User: The target is Transcription regulator AsnC/Lrp ligand binding domain-containing protein.

Target sequence: MTKNAGKIYLLINTEIGKERYVRDELRKLEHVNSADMITGRYDIIATLEGESVGEIFATVINSIRAIKGIVRTETNVVFN

Starting antibody Fv, numbered sequentially along each chain: VH: EVQLQQSGPELVKPGASVKVSCKASGYNYTGYEIYWVKQNHGESLEWIAYIIFAKGETFYNQKFQGKATVTLDKSSSTAFMHLNSLTSEDSAVYYCARRDLTKLFWGQGTLVTVSA VL: QAVVTQESALTTSPGETVTLTCRSSTGDIAAEYQVNWVQEKPDHLFSGLIGVFGERMPGVPARFSGSLTGDKAVLTITGAQTEDEAIYFCALFNSDYAVFGGGTKLTVL

This is the structural model for those sequences.
Amino acid sequence: MTKNAGKIYLLINTEIGKERYVRDELRKLEHVNSADMITGRYDIIATLEGESVGEIFATVINSIRAIKGIVRTETNVVFN
Amino acid sequence: EVQLQQSGPELVKPGASVKVSCKASGYNYTGYEIYWVKQNHGESLEWIAYIIFAKGETFYNQKFQGKATVTLDKSSSTAFMHLNSLTSEDSAVYYCARRDLTKLFWGQGTLVTVSA
Amino acid sequence: QAVVTQESALTTSPGETVTLTCRSSTGDIAAEYQVNWVQEKPDHLFSGLIGVFGERMPGVPARFSGSLTGDKAVLTITGAQTEDEAIYFCALFNSDYAVFGGGTKLTVL
């Protein structure tokens, strides 16, 4: 258990027609607590949690990159 | 390449239980699902359940609720399906299948024979 | 749950192009499902054939291709070979369940 638990909002654009596929694949990944299709500038918002931001990225970044159809991601680290 | 190795054939009496294993090996992607499938009469395929490897979350065909229980041992990359209260109607070949992103890989099948 | 319909049997000859189809009773297969094609050879030897976006699984010959349009999934074998004699299933997945077509038995004479 760490005192500095990490939380990230990941904003994602997908290729047209792959929004549901990308959302569903994100939901299967370690550290991904939620993934939802949204309106507006981005297609998907995901929440990621782990012992630290560094651990989250070290664990999951390659898995996210393996998902076909992701065009752009934007990472927003949560702080309190 | 992903490989799925299932446990060997089972010959059992009515009322017994069996536990079929499915060991996954190959590359290290962990965002996959394991599906369990019954082959009826040697022809038709019927989905039983699936489990999400990373999260252990399970989903059942309503028809098999109470009959089948799926579990996962993440450390050995092995999924299990437990079938209880077996009858002759449960005699079939049972498969595990792994769904990786866009790809579907199959185990070799496990023959379960329920004989009085 | 959807009923998934495939041709029960098709006969072709070596070198000919054959098309197998897969439809869902709930209508728009492309909108509701991720679709894979699966080959069953004797005895009970299942292997993945075509992936969700129409790509071939490793080791699958180039004569196999898949497409998915609104109301159907299609498997095409361009220049069928005698070893292509098998049963072909479409497998449909969403987040709630999986469902299989009844399978098409392809005979190559």

Expert: All structures and binding effects here are computed estimates, untested by experiment.

User: What does L to I at position 101 of VH do? This CDR-H3 leucine rests against target E25, A66 and I67.

Expert: The mutant underperforms the starting baseline by far in silico, and no reliable binding pose emerges. Isoleucine is the same size but branches nearer the backbone, so shape probably matters.

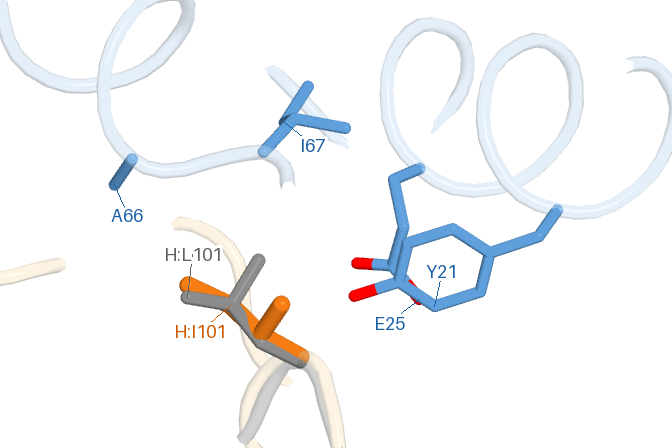
VH L to I at position 101, overlaid on the baseline pose, with the old side chain gray, the new one orange, and target Y21, E25, A66 and I67 blue. Only one of the repeated predictions is pictured each time, with dashes for its possible hydrogen bonds; some don't hold up in repeat predictions, and the text doesn't count them.

User: And T to I at position 102 of VH, where threonine touches target Y21?

Expert: It is predicted to destabilize the complex greatly. The binder's placement becomes uncertain, perhaps because this spot disfavors a bulkier, wholly nonpolar side chain.

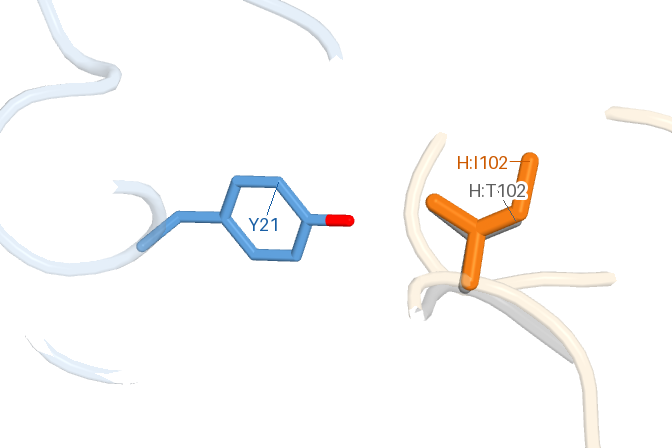
VH T to I at position 102, overlaid on the baseline pose, with target Y21.

User: In CDR-L2, VL F53 lies against target K18, Y21 and K68. What about F to L at position 53?

Expert: This underperforms in silico, without a dependable pose. A flat ring may cover the target's tyrosine and lysine stems better than leucine can.

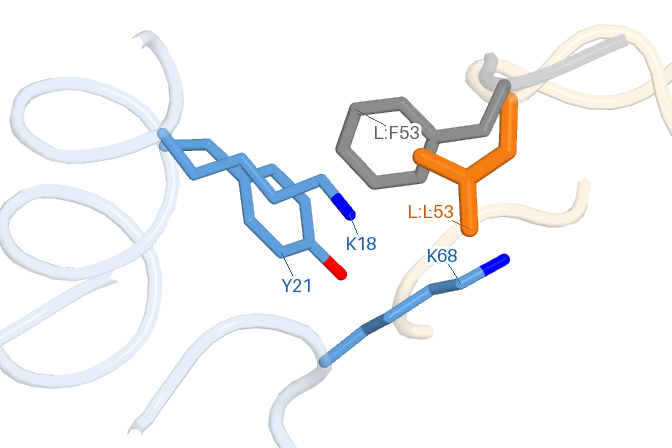
VL F to L at position 53, overlaid on the baseline pose, with target K18, Y21 and K68.

User: What about L to M at position 101 of VH, against target E25, A66 and I67?

Expert: Strong destabilization is predicted, and the pose is unresolved. Methionine is hydrophobic but more flexible, suggesting that greasiness alone is insufficient.

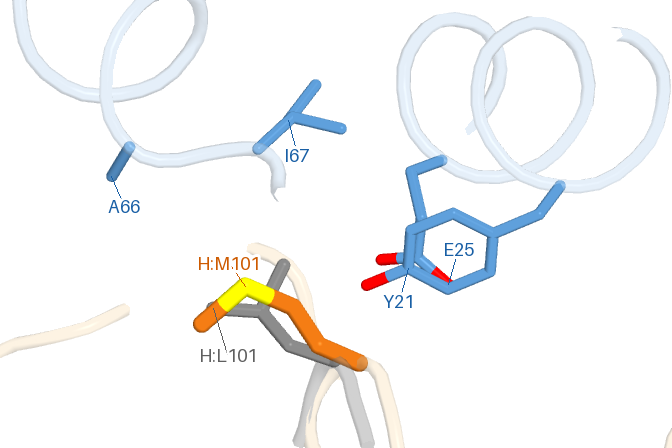
VH L to M at position 101, with target Y21, E25, A66 and I67.

User: VH R99, in CDR-H3, sits near another positive charge, target K28. How does R to T at position 99 fare?

Expert: It underperforms severely in silico and cannot be placed reliably. Removing a repulsion might be expected to help, so the contacts leave this unexplained.

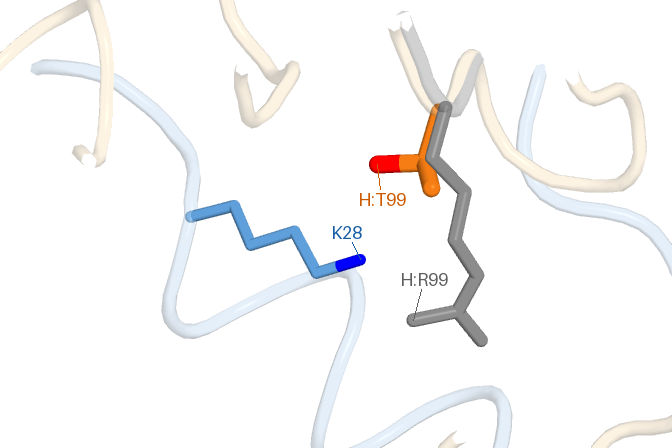
VH R to T at position 99, overlaid on the baseline pose, with target K28.

User: And F to G at position 53 of VL, the ring against target K18, Y21 and K68?

Expert: That is predicted to destabilize the complex sharply, leaving no trustworthy pose. Glycine removes the whole side chain and may also loosen the loop.

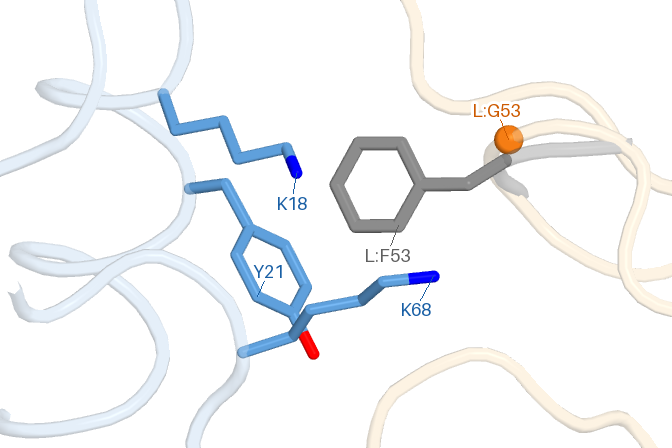
VL F to G at position 53, overlaid on the baseline pose, with target K18, Y21 and K68.

User: How about L to V at position 101 of VH, beside target E25, A66 and I67?

Expert: Valine underperforms by a wide margin in silico, with an uncertain pose. Together with isoleucine and methionine, it suggests that this patch needs leucine's particular reach and branching.

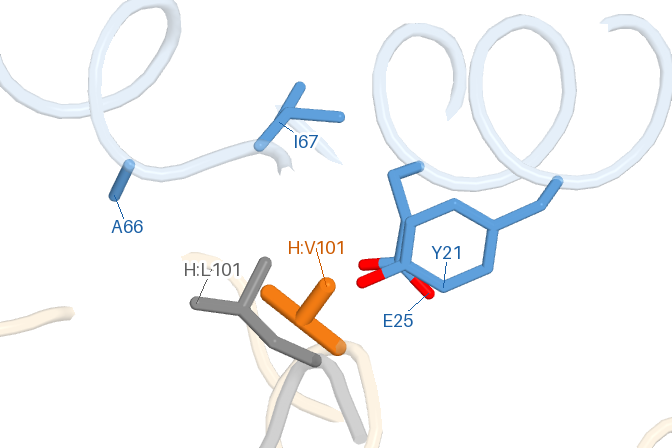
VH L to V at position 101, overlaid on the baseline pose, with target Y21, E25, A66 and I67.

User: VH F53, in CDR-H2, has no consistent target contact. What does F to Y at position 53 do?

Expert: It ties with the baseline in silico and is not kept. Tyrosine makes no lasting contact either. VH K74 loses its salt bridge to target E30, which therefore seems dispensable.

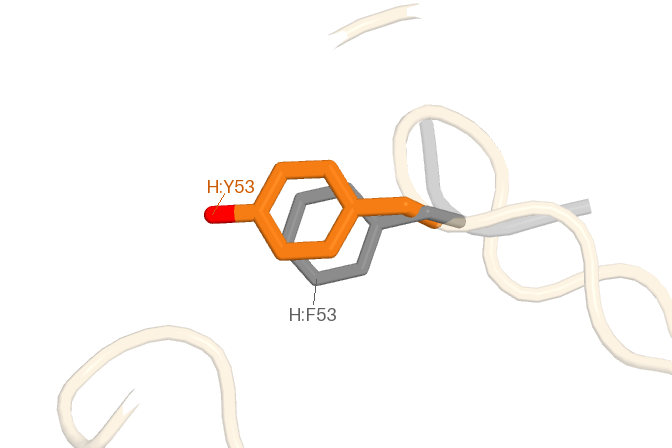
VH F to Y at position 53, with no target residue near enough to draw.

User: Next door, alanine touches target E30. What about A to S at position 54 of VH?

Expert: Predicted stability is about the same, so alanine stays. Serine keeps that contact and hydrogen-bonds to the backbone of target K28, perhaps only repaying the cost of shedding water.

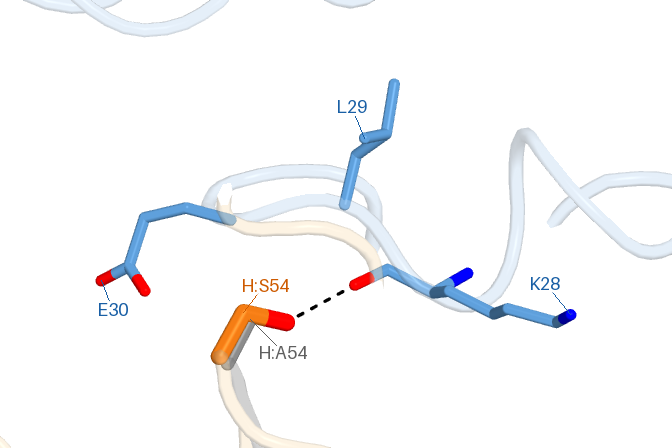
VH A to S at position 54, with target K28, L29 and E30.

User: And T to E at position 102 of VH, the threonine against target Y21?

Expert: This mutant outperforms in silico and becomes the baseline. VH E102 hydrogen-bonds through its backbone to target Y21 and leans on target K68, which gains a salt bridge with VL E55. A lysine neighbor plausibly suits glutamate better than isoleucine.

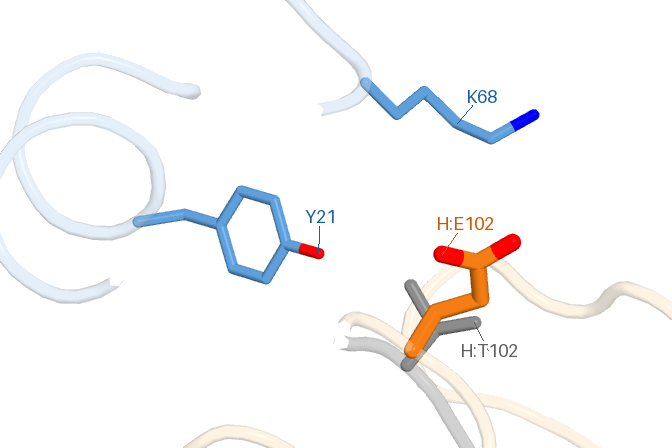
VH T to E at position 102, with target Y21 and K68.

User: VH E33, in CDR-H1, touches target K28 and forms a salt bridge with it. What about E to T at position 33?

Expert: The substitution is predicted to stabilize the complex and is carried forward. Threonine only grazes target K28, so the contacts do not explain the gain.

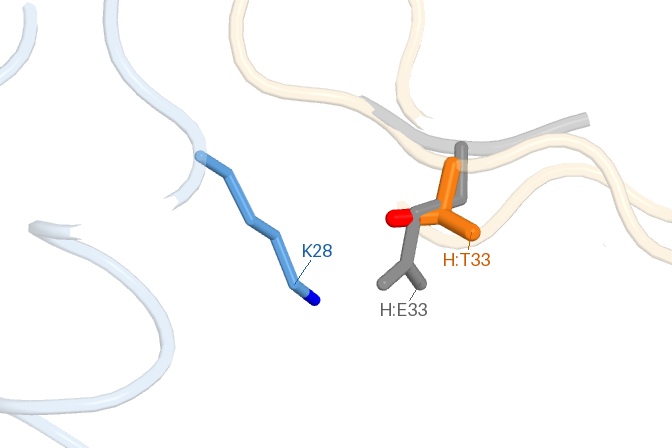
VH E to T at position 33, with target K28.

User: VL S95, in CDR-L3, just brushes target D24. How does S to E at position 95 do?

Expert: It is level with the baseline in silico, and serine stays. Glutamate forms salt bridges with target R23 and R27 but presses against negative D24, so attraction and repulsion may cancel.

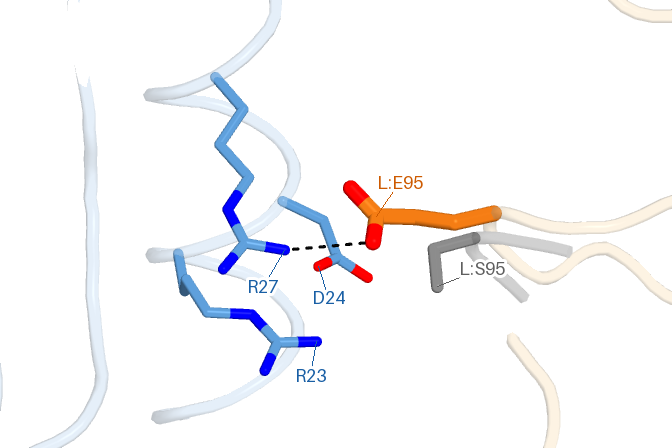
VL S to E at position 95, with target R23, D24 and R27.

User: What about Q to D at position 34 of VL, where CDR-L1 meets target Y21?

Expert: It outperforms in silico, giving a new baseline. Aspartate keeps that contact and forms a salt bridge with target R20, though it lies near negative E25. VH R99 now pairs with target E25, the VL Y33 backbone hydrogen-bonds to target R20, and VL V52 meets target Y21. This network probably outweighs the repulsion.

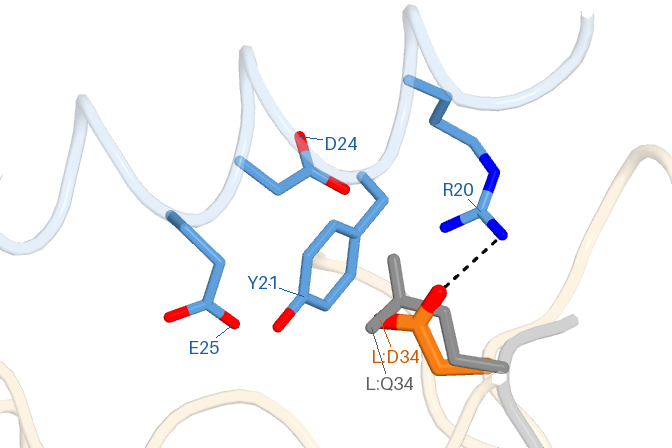
VL Q to D at position 34, with target R20, Y21, D24 and E25.

User: And Y to L at position 33 of VL, whose backbone bonds to target R20?

Expert: Little change in stability is predicted, so tyrosine remains. The bond survives, presumably because it does not need the ring.

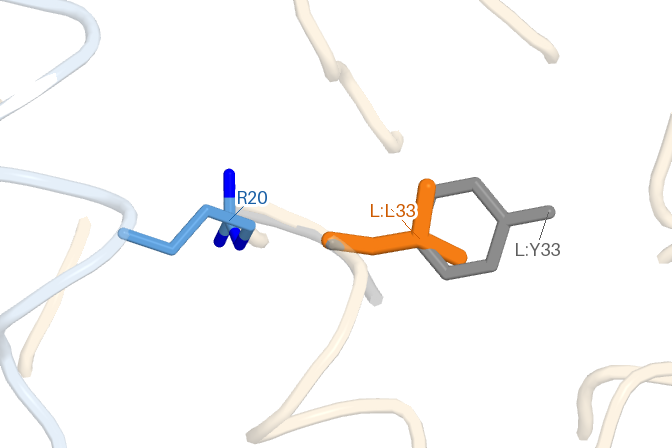
VL Y to L at position 33, with target R20.

User: VH Y29, in CDR-H1, rests on target S63. What does Y to F at position 29 do?

Expert: The mutant matches the baseline in silico and is set aside. Phenylalanine makes the same contact, suggesting that the hydroxyl adds little.

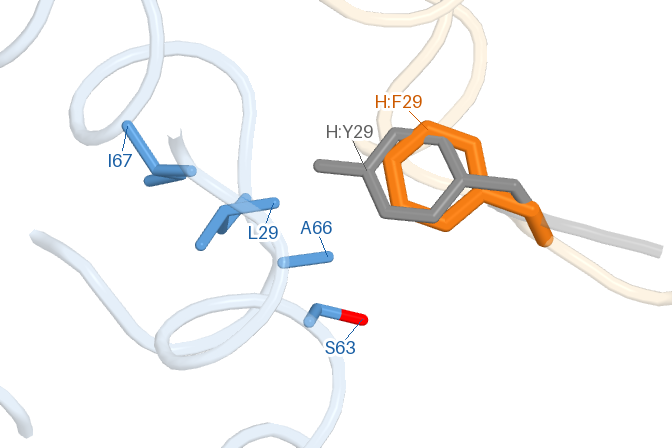
VH Y to F at position 29, with target L29, S63, A66 and I67.

User: VH R99 pairs with target E25 while still near K28. What about R to K at position 99?

Expert: It is neutral in silico, and arginine stays. Lysine keeps both the salt bridge and the like-charged neighbor. Given threonine's result on the starting baseline, a long, positive side chain seems to be what counts.

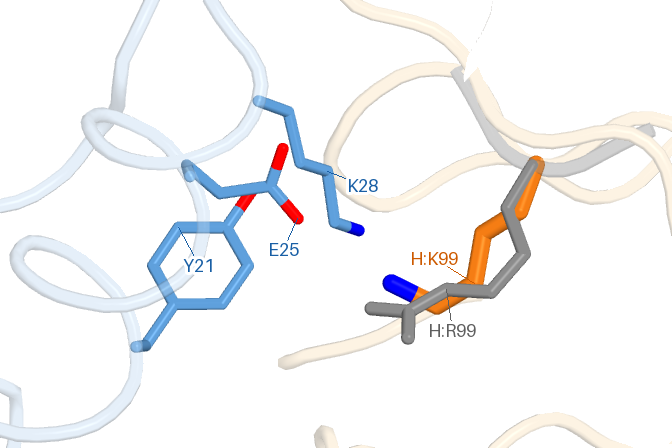
VH R to K at position 99, with target Y21, E25 and K28.

User: And T to S at position 33 of VH, which grazes target K28?

Expert: Predicted stability hardly moves, so threonine is retained. Serine's contact is equally faint, and the methyl group appears unimportant.

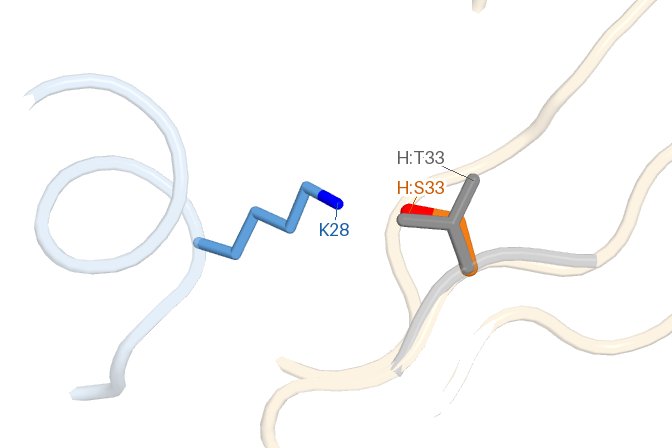
VH T to S at position 33, with target K28.

User: VL F53 now touches target K18 and Y21. How does F to L at position 53 fare on this baseline?

Expert: It is predicted to destabilize the complex, so phenylalanine stays. Leucine reaches target K18, Y21 and K68, but VL D34 loses its contact with target Y21. The ring may help seat that tyrosine.

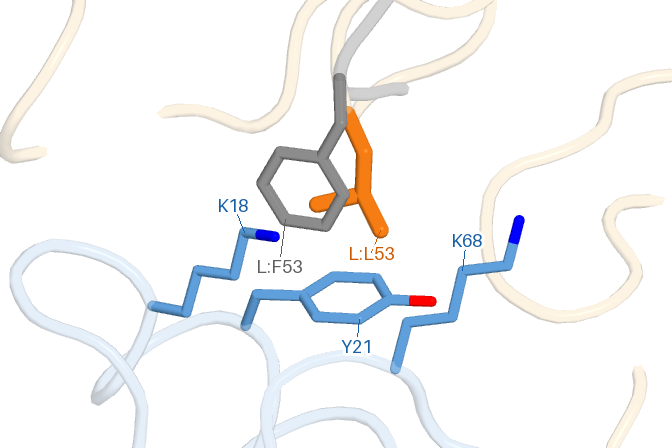
VL F to L at position 53, with target K18, Y21 and K68.

User: Which design is best overall?

Expert: The one combining T to E at position 102 and E to T at position 33 in VH with Q to D at position 34 in VL. It far outperforms the start in silico, with a confidently modeled interface.

Its sequence: VH: EVQLQQSGPELVKPGASVKVSCKASGYNYTGYTIYWVKQNHGESLEWIAYIIFAKGETFYNQKFQGKATVTLDKSSSTAFMHLNSLTSEDSAVYYCARRDLEKLFWGQGTLVTVSA VL: QAVVTQESALTTSPGETVTLTCRSSTGDIAAEYDVNWVQEKPDHLFSGLIGVFGERMPGVPARFSGSLTGDKAVLTITGAQTEDEAIYFCALFNSDYAVFGGGTKLTVL

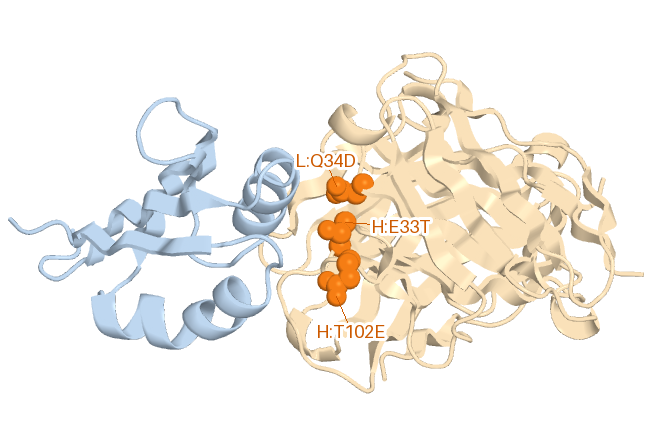
The whole final complex, with the target pale blue, the binder pale orange and side chains that differ from the start as orange spheres.

User: What does this target want from a binder?

Expert: The predictions favor two packing anchors: leucine at VH 101, against target E25, A66 and I67, and phenylalanine at VL 53, against target K18 and Y21. Around them, they favor glutamate at VH 102 beside target K68, aspartate at VL 34 facing target R20, and arginine or lysine at VH 99 facing target E25. At VH 33, a small polar residue is preferred to glutamate, despite the lost salt bridge.

They argue against reshaping or shrinking either anchor, and against isoleucine at VH 102 or threonine at VH 99. Extra salt bridges may bring nothing when the new charge lands beside a like one, as at VL 95.